The target was an AsnC/Lrp ligand-binding domain protein of the transcription regulator family, from Sphingomonadales, represented by this sequence, possibly a single domain: MYRLFILAKCDLGYAEEVGEKVSELEDVSEVYSVTGEYDLLIKVNFDDLQSISDFVQDRLHRVPHLKETQTMMSFRVYGEDIGDFVN

The starting design was a 77-residue minibinder: SSSSSEEFKEYQERIKELQKMIQRILREWDKLGRGGGDDDDDDELRKRLNKEFEKLFEEFEEVMEEFREFIEEIKSQ

Predicted structure:
């Protein structure tokens, strides 16, 4: 399981429309409206690496009014899995 | 103790280096999705970045597994 967090900046006034459309994409688990420089935080999960590049480079950017992304990959989750891992 | 502490730091440094290299590729992916250049040049760059990403991430997973085994061994001592 690979987890990515993608910050997205949208055309002015389109963040809700973009967020709704992105939330409908396959592999997207959650989309958050956030404060700061970006408008959305997008959480995606993949079982293989080939799917990740296809999503980031192609499927995500097909959404109209999405301007910029900054992609981050999660390498470790604390709290939820740490109990299982430590035990 | 000092040997285990040194080995622990070596794992952390290698992991940080791999994460940095992976992050660079992710940044290039974001640029390709957003900016687009010539289709041929972008397509070739995309293939190279994907291949490099797969190699780096495979190496990262291997190092993470080695690190997990190292931690388990320390805890069993």
């Amino acid at each position: 399981m690979y987890r990515l967090f993608i910050l997205a900046k949208c055309d002015l006034g389109y963040a809700e429309e973009v967020g709704e459309k992105v939330s409908e994409l396959e592999d997207v688990s959650e989309v958050y409206s956030v404060t700061g420089e970006y408008d959305l935080l997008i959480k995606v999960n993949f079982d293989d690496l080939q799917s990740i590049s296809d999503f980031v480079q192609d499927r995500l950017h097909r959404v109209p009014h999405l301007k910029e992304t900054q992609t981050m990959m999660s390498f470790r989750v604390y709290g939820e899995d740490i109990g299982d891992f430590v035990n | 103790s000092s040997s285990s502490s040194e080995e622990f730091k070596e794992y952390q440094e290698r992991i940080k280096e791999l994460q940095k290299m992976i992050q660079r590729i992710l940044r290039e992916w974001d640029k390709l999705g957003r900016g687009g250049g010539d289709d041929d040049d972008d397509d070739e760059l995309r293939k190279r970045l994907n291949k490099e990403f797969e190699k780096l991430f495979e190496e990262f997973e291997e190092v993470m597994e080695e690190f997990r085994e190292f931690i388990e061994e320390i805890k069993s001592q």

The site combined a target helix, running from Leu49 past Gln57, with a strand spanning Lys67 to Met73, the nearby Tyr2 and a loop beginning around Phe75. The binder laid two helices across it, the first presenting Leu26 and Asp30 to the strand and the second presenting Phe53 and Phe57 to a hydrophobic patch. All structures and binding effects described here were computed, and none was tested by experiment. Each candidate was made by substitution in the best binder so far, called the parent.

The predicted binding outcome for Phe57Tyr, compared with the starting design, was a gain. The phenylalanine had rested against target Tyr2, Leu49 and Met73, and tyrosine kept these partners while also reaching Phe75. The hydroxyl probably extended the ring's reach without disturbing its fit. This candidate became the parent.

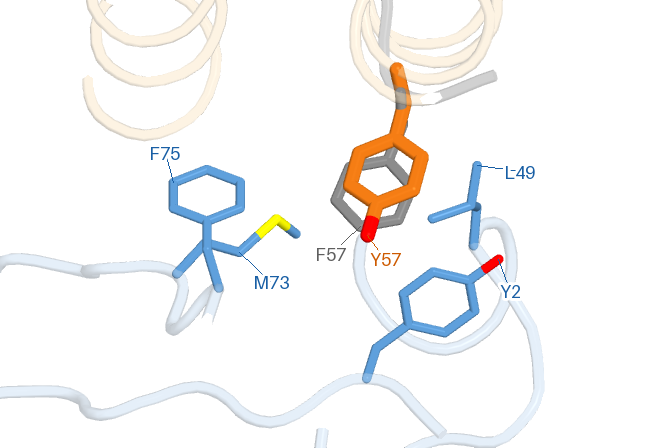
Phe57Tyr beside target Tyr2, Leu49, Met73 and Phe75, with the old side chain gray, the new one orange and the target residues blue. In every panel, a dashed line is a polar contact in that particular model; the discussion ignores those that don't recur across predictions.

With Asp30Ser present, the binder's hold was expected to loosen greatly. The aspartate had lain along target Thr69, Gln70 and Thr71, hydrogen bonding to both threonines and to the backbone of Thr71. The serine candidate could not be placed reliably on the target, which suggested that a short, neutral hydroxyl could not sustain the carboxylate's network. Aspartate was retained.

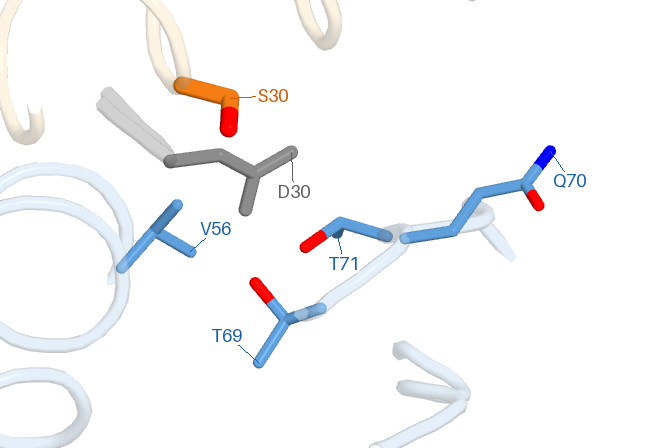
Asp30Ser beside target Val56, Thr69, Gln70 and Thr71.

Next came Gln19Leu, Ile25Val, Arg27Asn and Phe53Leu. Together they were predicted to hurt binding, and were dropped. In the parent, Gln19 had leaned on target Phe75 and Phe53 on target Leu49 and Met73, while Arg27 only grazed the target and Ile25 had no lasting contact with it. No dependable arrangement emerged for the candidate, and the loss could not be assigned to one substitution.

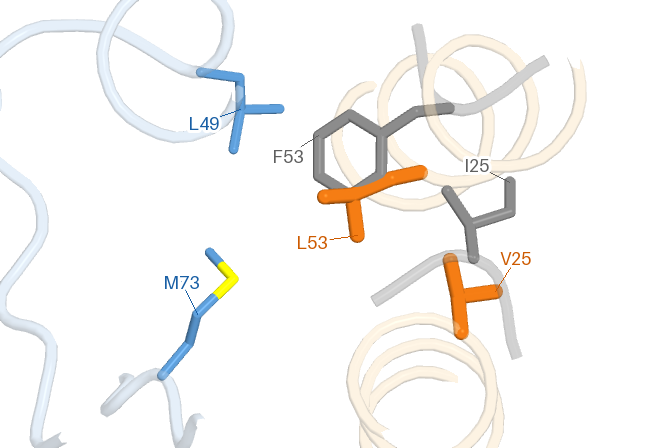
Phe53Leu and Ile25Val, with target Leu49 and Met73.

For Trp29Phe, Phe53Leu, Phe60Ile and Ile71Arg, the computed outcome against the parent was a gain. The smaller ring at 29 kept target Ile52 and Ser53 but gave up Val56 and Gln57. Binder Leu53 and Ile60 preserved the contacts of their aromatic predecessors, and Arg71 brushed target Phe85 and Val86. Elsewhere, binder Asn50 lost its hydrogen bond to target Gln57, while binder Arg46 gained salt bridges to target Asp54 and Asp58. Smaller side chains may have let the helices settle into this charge pairing, although no substitution was isolated. All four were carried forward.

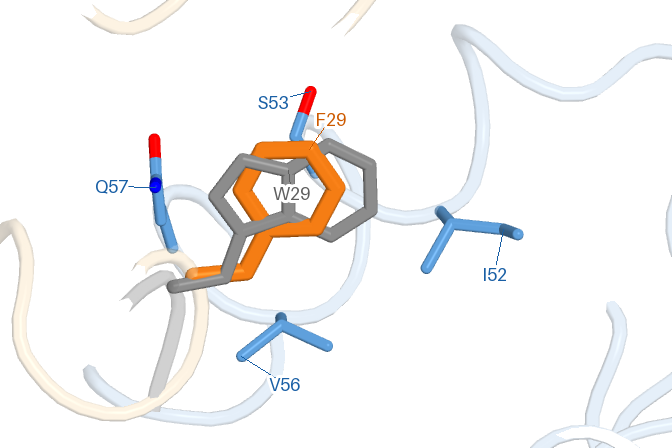
Trp29Phe beside target Ile52, Ser53, Val56 and Gln57.

Once Leu26His and Arg68Ser were introduced, the modelled hold loosened sharply. Binder Leu26 had sat against target Thr71, Met72 and Met73, whereas Arg68 had no regular partner. The candidate found no convincing position and was discarded. A polar imidazole on this largely nonpolar surface was the likelier cause.

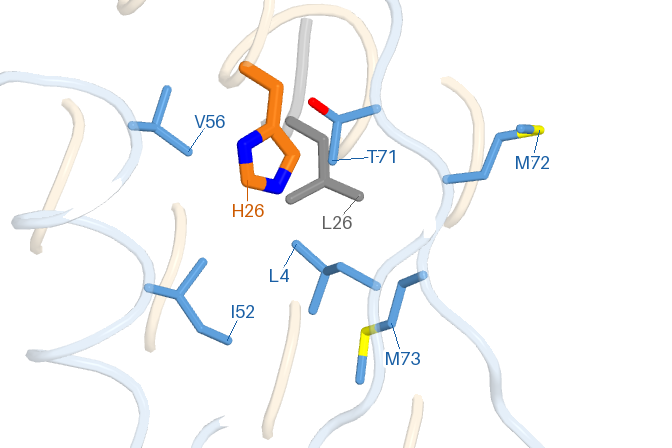
Leu26His among target Leu4, Ile52, Val56, Thr71, Met72 and Met73.

Another candidate combined Gln23Phe, Glu28Asp, Leu53Asp and Glu61Ser. It was predicted to harm binding severely, and the parent stood. Without a trustworthy complex, only the old contacts offered an explanation. Phenylalanine could not replace the side-chain hydrogen bonding of binder Gln23, which had engaged the backbone of target Thr71, and aspartate put a charge where leucine had met target Leu49 and Met73. Either could have been costly, while the two glutamates had been marginal to the interface.

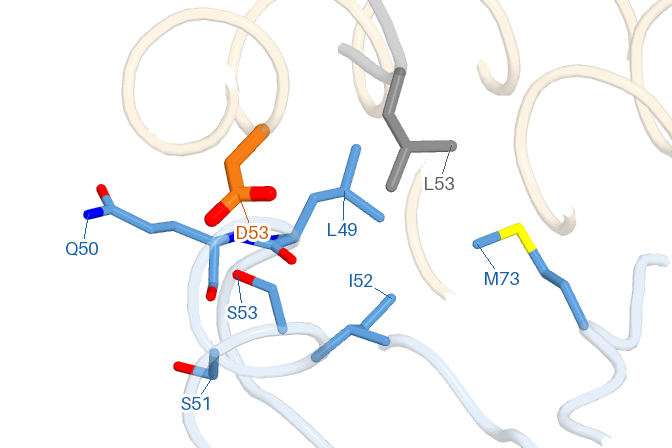
Leu53Asp, laid onto the parent's pose, with target Leu49 through Ser53 and Met73.

The predicted result of Asn50Gln with Arg71Lys, relative to the parent, was a loss. The longer amide kept its contacts with target Gln50 and Ser53 and added a hydrogen bond to the backbone of Leu49. The lysine, however, lay near target Arg76, and repulsion between the positive charges may have outweighed the added bonding. Neither substitution was kept.

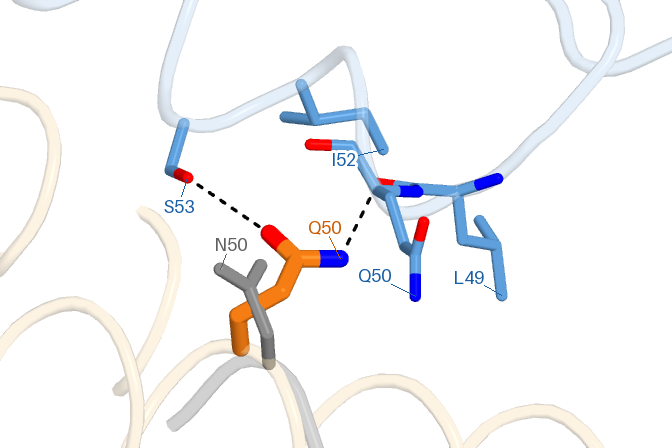
Asn50Gln beside target Leu49, Gln50, Ile52 and Ser53.

With Gln19Trp and Tyr57Met in place, the binder's grip was expected to weaken greatly. Both original residues had touched target Phe75, and the tyrosine had also covered target Tyr2, Leu49 and Met73. Adding bulk at one position while removing a ring at the other may have spoiled the fit, but the candidate's placement was too uncertain to tell. It was set aside.

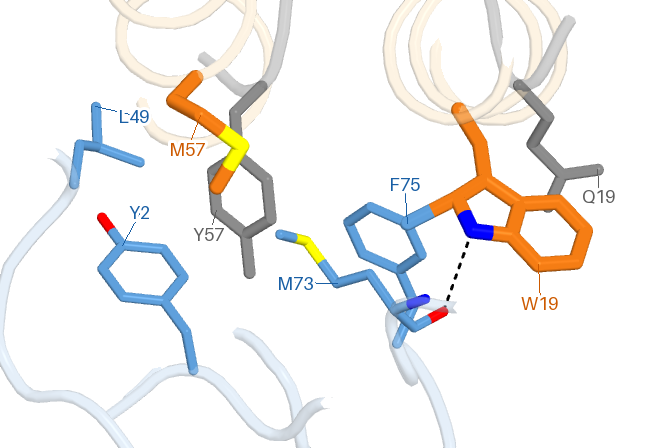
Tyr57Met and Gln19Trp, with target Tyr2, Leu49, Met73 and Phe75.

The next case was the charge reversal Arg34Glu. It was predicted to help binding, and was adopted. Like the arginine, glutamate lay against target His61 and Glu68, but it also formed a hydrogen bond to the backbone of Thr69. A carboxylate can accept a bond from an exposed backbone amide, which plausibly explained the gain despite the acidic neighbour.

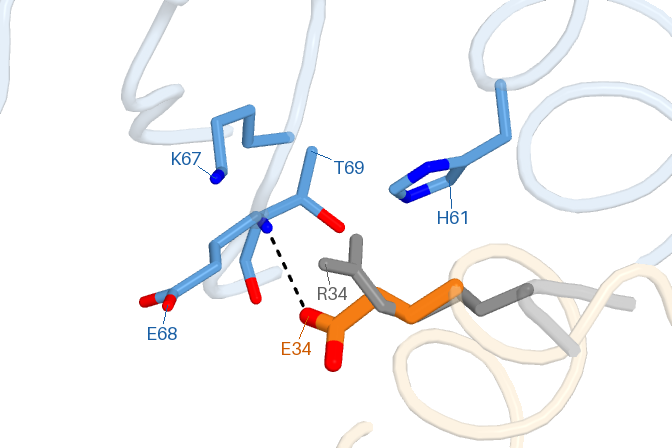
Arg34Glu beside target His61, Lys67, Glu68 and Thr69.

Against this parent, the computed outcome for Phe29Leu and Glu34Asn was a large loss, and both were rejected. No reliable complex was obtained. Leucine may have covered target Ile52 and Ser53 less fully than the ring had, and asparagine may have been too short to reach the backbone of target Thr69, but the effects could not be separated.

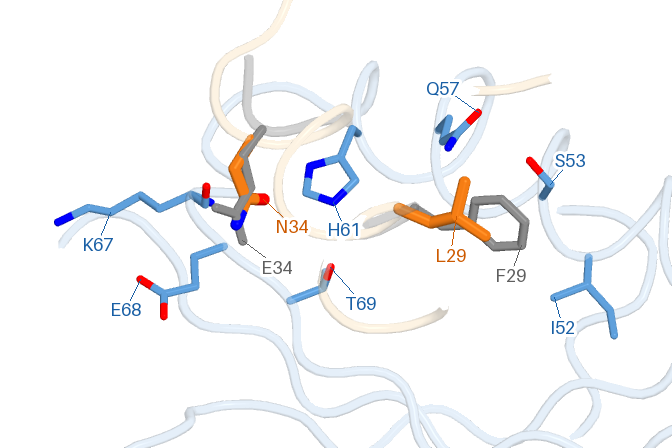
Glu34Asn and Phe29Leu, with target Ile52, Ser53, His61, Glu68 and Thr69.

When Glu6Arg, Phe8Tyr, Leu26Met and Met64Ile were present, the predicted hold tightened. Binder Ile64 kept target Phe75 and added Val77, while binder Tyr8 grazed target Tyr78 and the unchanged Gln12 gained a hydrogen bond to it. Binder Arg6 made no persistent contact. Along the target strand, the new methionine retained only Thr71, and binder Gln23 lost its hydrogen bond. Better engagement of the target loop apparently more than repaid these losses, and the whole set entered the parent.

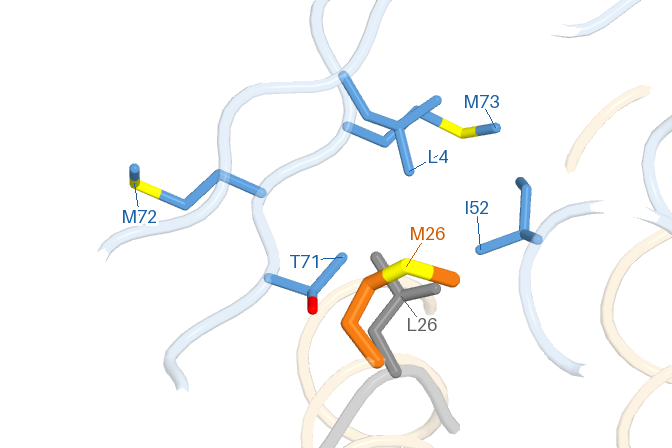
Leu26Met among target Leu4, Ile52, Thr71, Met72 and Met73.

Glu65Arg was then tried alone. It left predicted binding essentially unchanged and was not retained. Neither side chain engaged the target consistently, which probably accounted for the indifference, although binder Arg68 now lay near the like charge of target Arg76.

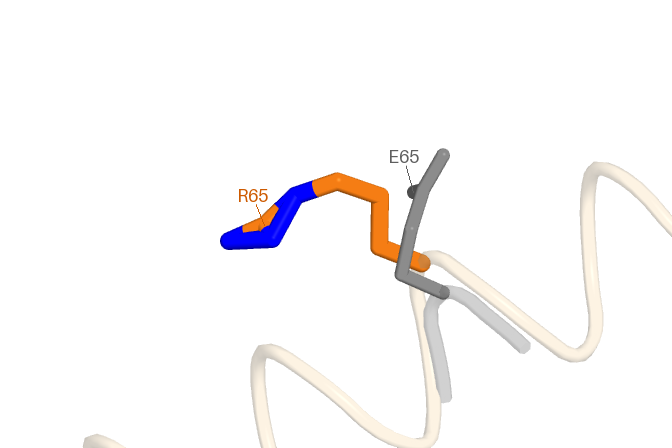
Glu65Arg, with no target residue close enough to be drawn.

The modelled outcome for Asp30Phe, Asn50Asp, Tyr57Met and Arg68Lys, set against the parent, was a heavy loss. Phenylalanine touched target His61 and Thr69, and its backbone bonded to the histidine, but the hydrogen bonds to target Thr69 and Thr71 vanished. Binder positions 34 and 68 also lost their bonds to the target backbone. Binder Asp50 still bonded to target Ser53, and Met57 kept the tyrosine's partners. Given the earlier serine result, position 30 was the leading suspect. The parent was unchanged.

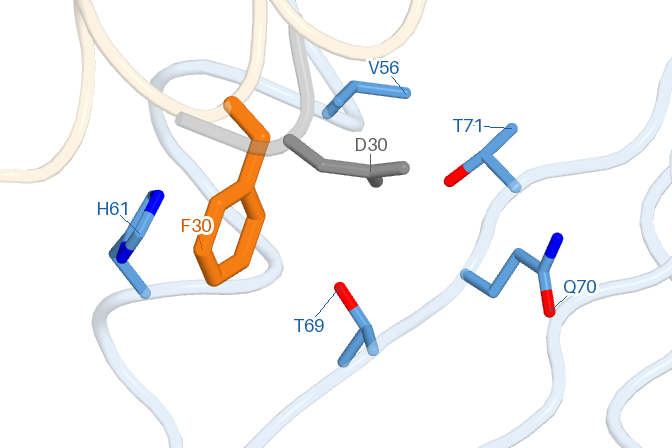
Asp30Phe beside target Val56, His61, Thr69, Gln70 and Thr71.

With Tyr57Gln alone, the hold was expected to slacken greatly. Glutamine still reached target Tyr2 and Leu49 but lost Met73 and Phe75, and binder Phe67 parted from target Tyr78. A flexible polar amide seemed a poor replacement for a broad ring spanning this hydrophobic patch, and tyrosine stayed.

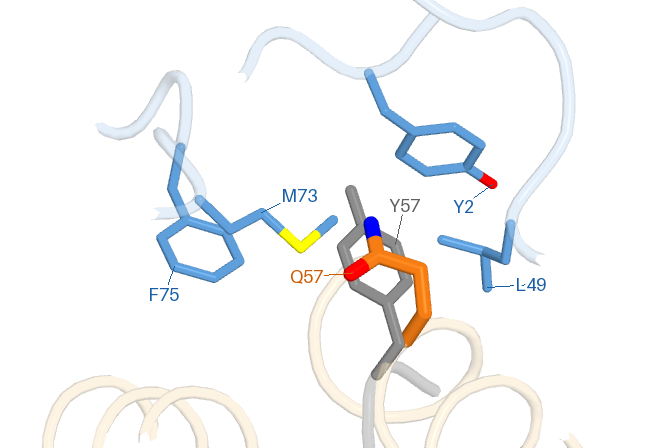
Tyr57Gln beside target Tyr2, Leu49, Met73 and Phe75.

The following candidate paired the reversion Met26Leu with Arg68Lys. It made no appreciable difference to predicted binding and was not adopted. Leucine regained target Met72 and Met73, but binder Ile22 lost its contact with the latter, and lysine lacked the arginine's hydrogen bond to the backbone of target Arg76. Unless opposing effects cancelled, leucine and methionine served about equally well.

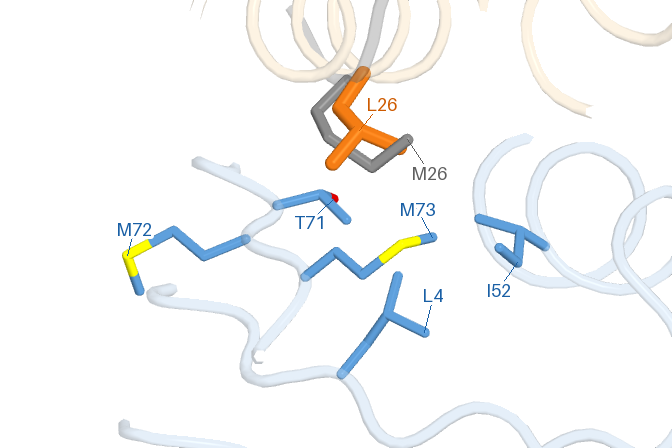
Met26Leu among target Leu4, Ile52, Thr71, Met72 and Met73.

For Gln12Glu and Glu44Lys, comparison with the parent gave a predicted gain. Binder Glu12 preserved the hydrogen bond to target Tyr78, position 44 had no stable contact before or after, and binder Gln23 recovered its bond to the backbone of target Thr71. A charged acceptor may have suited the phenolic hydroxyl better, though the contacts did not establish which substitution mattered. Both were carried forward.

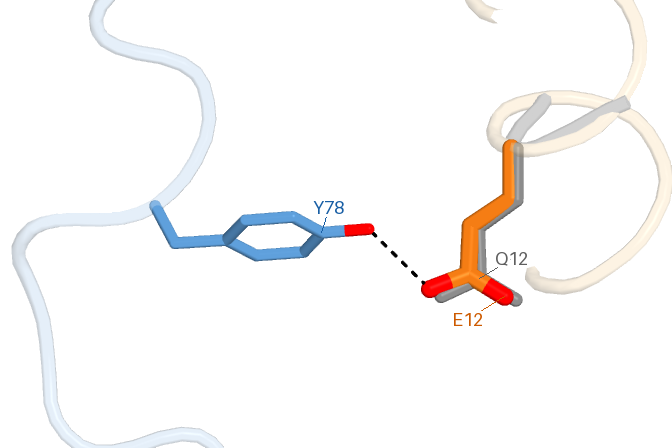
Gln12Glu beside target Tyr78.

Given Glu34Gln, Arg46Glu, Glu61Gln and Gln77Tyr, the computed hold became far weaker. Binder Arg46 had formed salt bridges with target Asp54 and Asp58 and a hydrogen bond with Gln57. Glutamate forfeited these and, though bonding to target Ser53, brought a negative charge close to Asp54. Binder Gln34 lost the bond to the backbone of target Thr69, binder Gln61 gained one to that of target Phe75, and the terminal tyrosine found no partner. The reversal at 46 offered the readiest explanation, but was not isolated. All four were dropped.

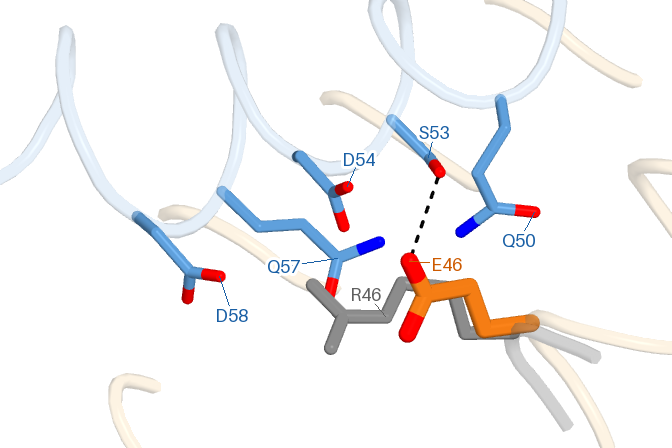
Arg46Glu beside target Gln50, Ser53, Asp54, Gln57 and Asp58.

Then came Tyr8Leu, Gln19Trp, Ile60Asn and Ile64Trp. They were predicted to impair binding, and none was kept. Binder Trp19 and Asn60 still met target Phe75, but position 8 lost target Phe85, and the tryptophan at 64 exchanged target Phe75 and Val77 for Arg76. Binder Glu12 and Ile15 also let go of target Tyr78 and Val77, respectively. The altered shapes appeared to disrupt the fit around the loop as a whole.

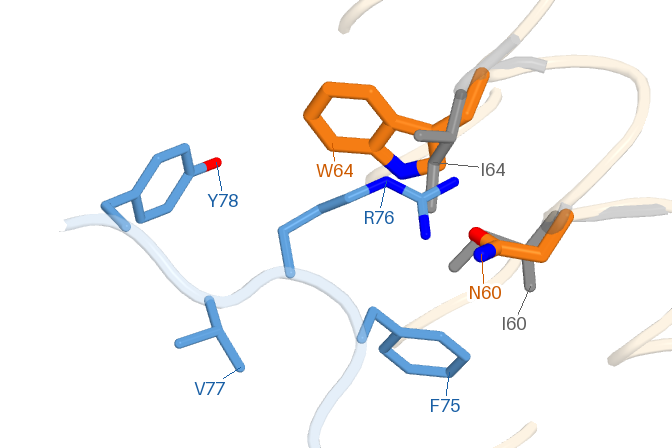
Ile64Trp and Ile60Asn, with target Phe75, Arg76, Val77 and Tyr78.

The predicted outcome for Glu59Gln with Arg68Lys, beside the parent, was neither gain nor loss. Binder position 59 had no steady partner in either form. Lysine made a salt bridge with target Asp81 where arginine had only skimmed target Arg76, but such pairs often yield little when exposed to water. The parent remained.

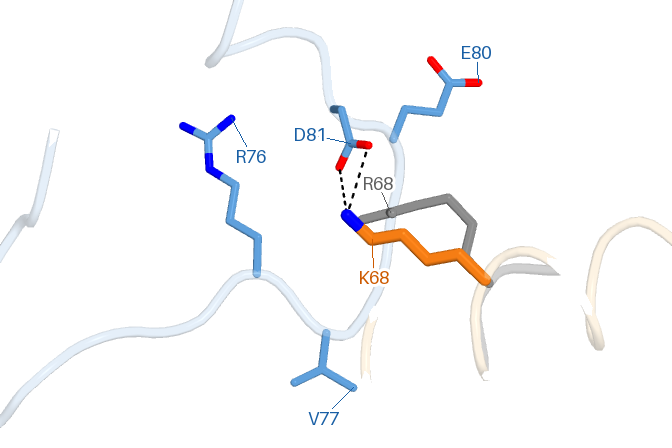
Arg68Lys beside target Arg76, Val77, Glu80 and Asp81.

The best design overall, predicted to bind far better than the start, carried Glu6Arg, Phe8Tyr, Gln12Glu, Leu26Met, Trp29Phe, Arg34Glu, Glu44Lys, Phe53Leu, Phe57Tyr, Phe60Ile, Met64Ile and Ile71Arg. Its interface was modelled with confidence, and its sequence was: SSSSSREYKEYEERIKELQKMIQRIMREFDKLGEGGGDDDDDDKLRKRLNKELEKLYEEIEEVIEEFREFREEIKSQ

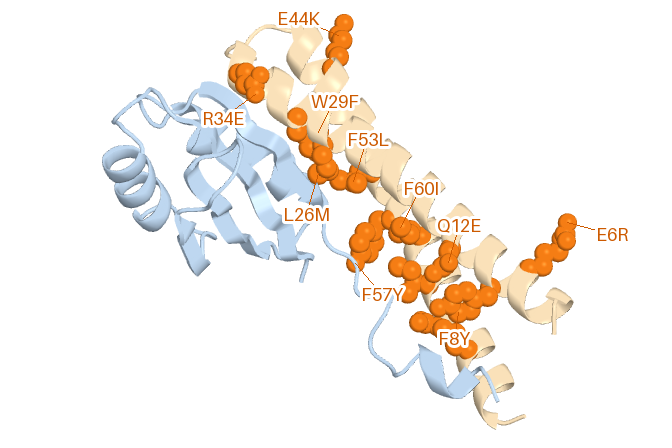
The final complex, with the target pale blue, the binder pale orange and the side chains that differ from the start as orange spheres.

The predictions favored a binder that offered hydrogen-bond acceptors to the target strand and nonpolar surface to the patch beside it. Single substitutions gave the firmest evidence: aspartate at binder position 30 for target Thr69 and Thr71, glutamate at 34 for the backbone of target Thr69, and tyrosine at 57 across target Tyr2, Leu49, Met73 and Phe75.

Grouped substitutions, less decisively, supported arginine at binder position 46 opposite target Asp54 and Asp58, leucine or methionine at 26, phenylalanine at 29 and leucine at 53. Around the target loop from Phe75 to Tyr78, they favored isoleucines at binder positions 60 and 64 and an acceptor such as glutamate at 12. The predictions argued against losing the carboxylate at 30 or the ring at 57 and, more tentatively, against polar residues at 26, 53 or 60, tryptophan at 19 or 64, and a negative charge at 46. An extra hydrogen bond or salt bridge at the rim did not by itself ensure better predicted binding.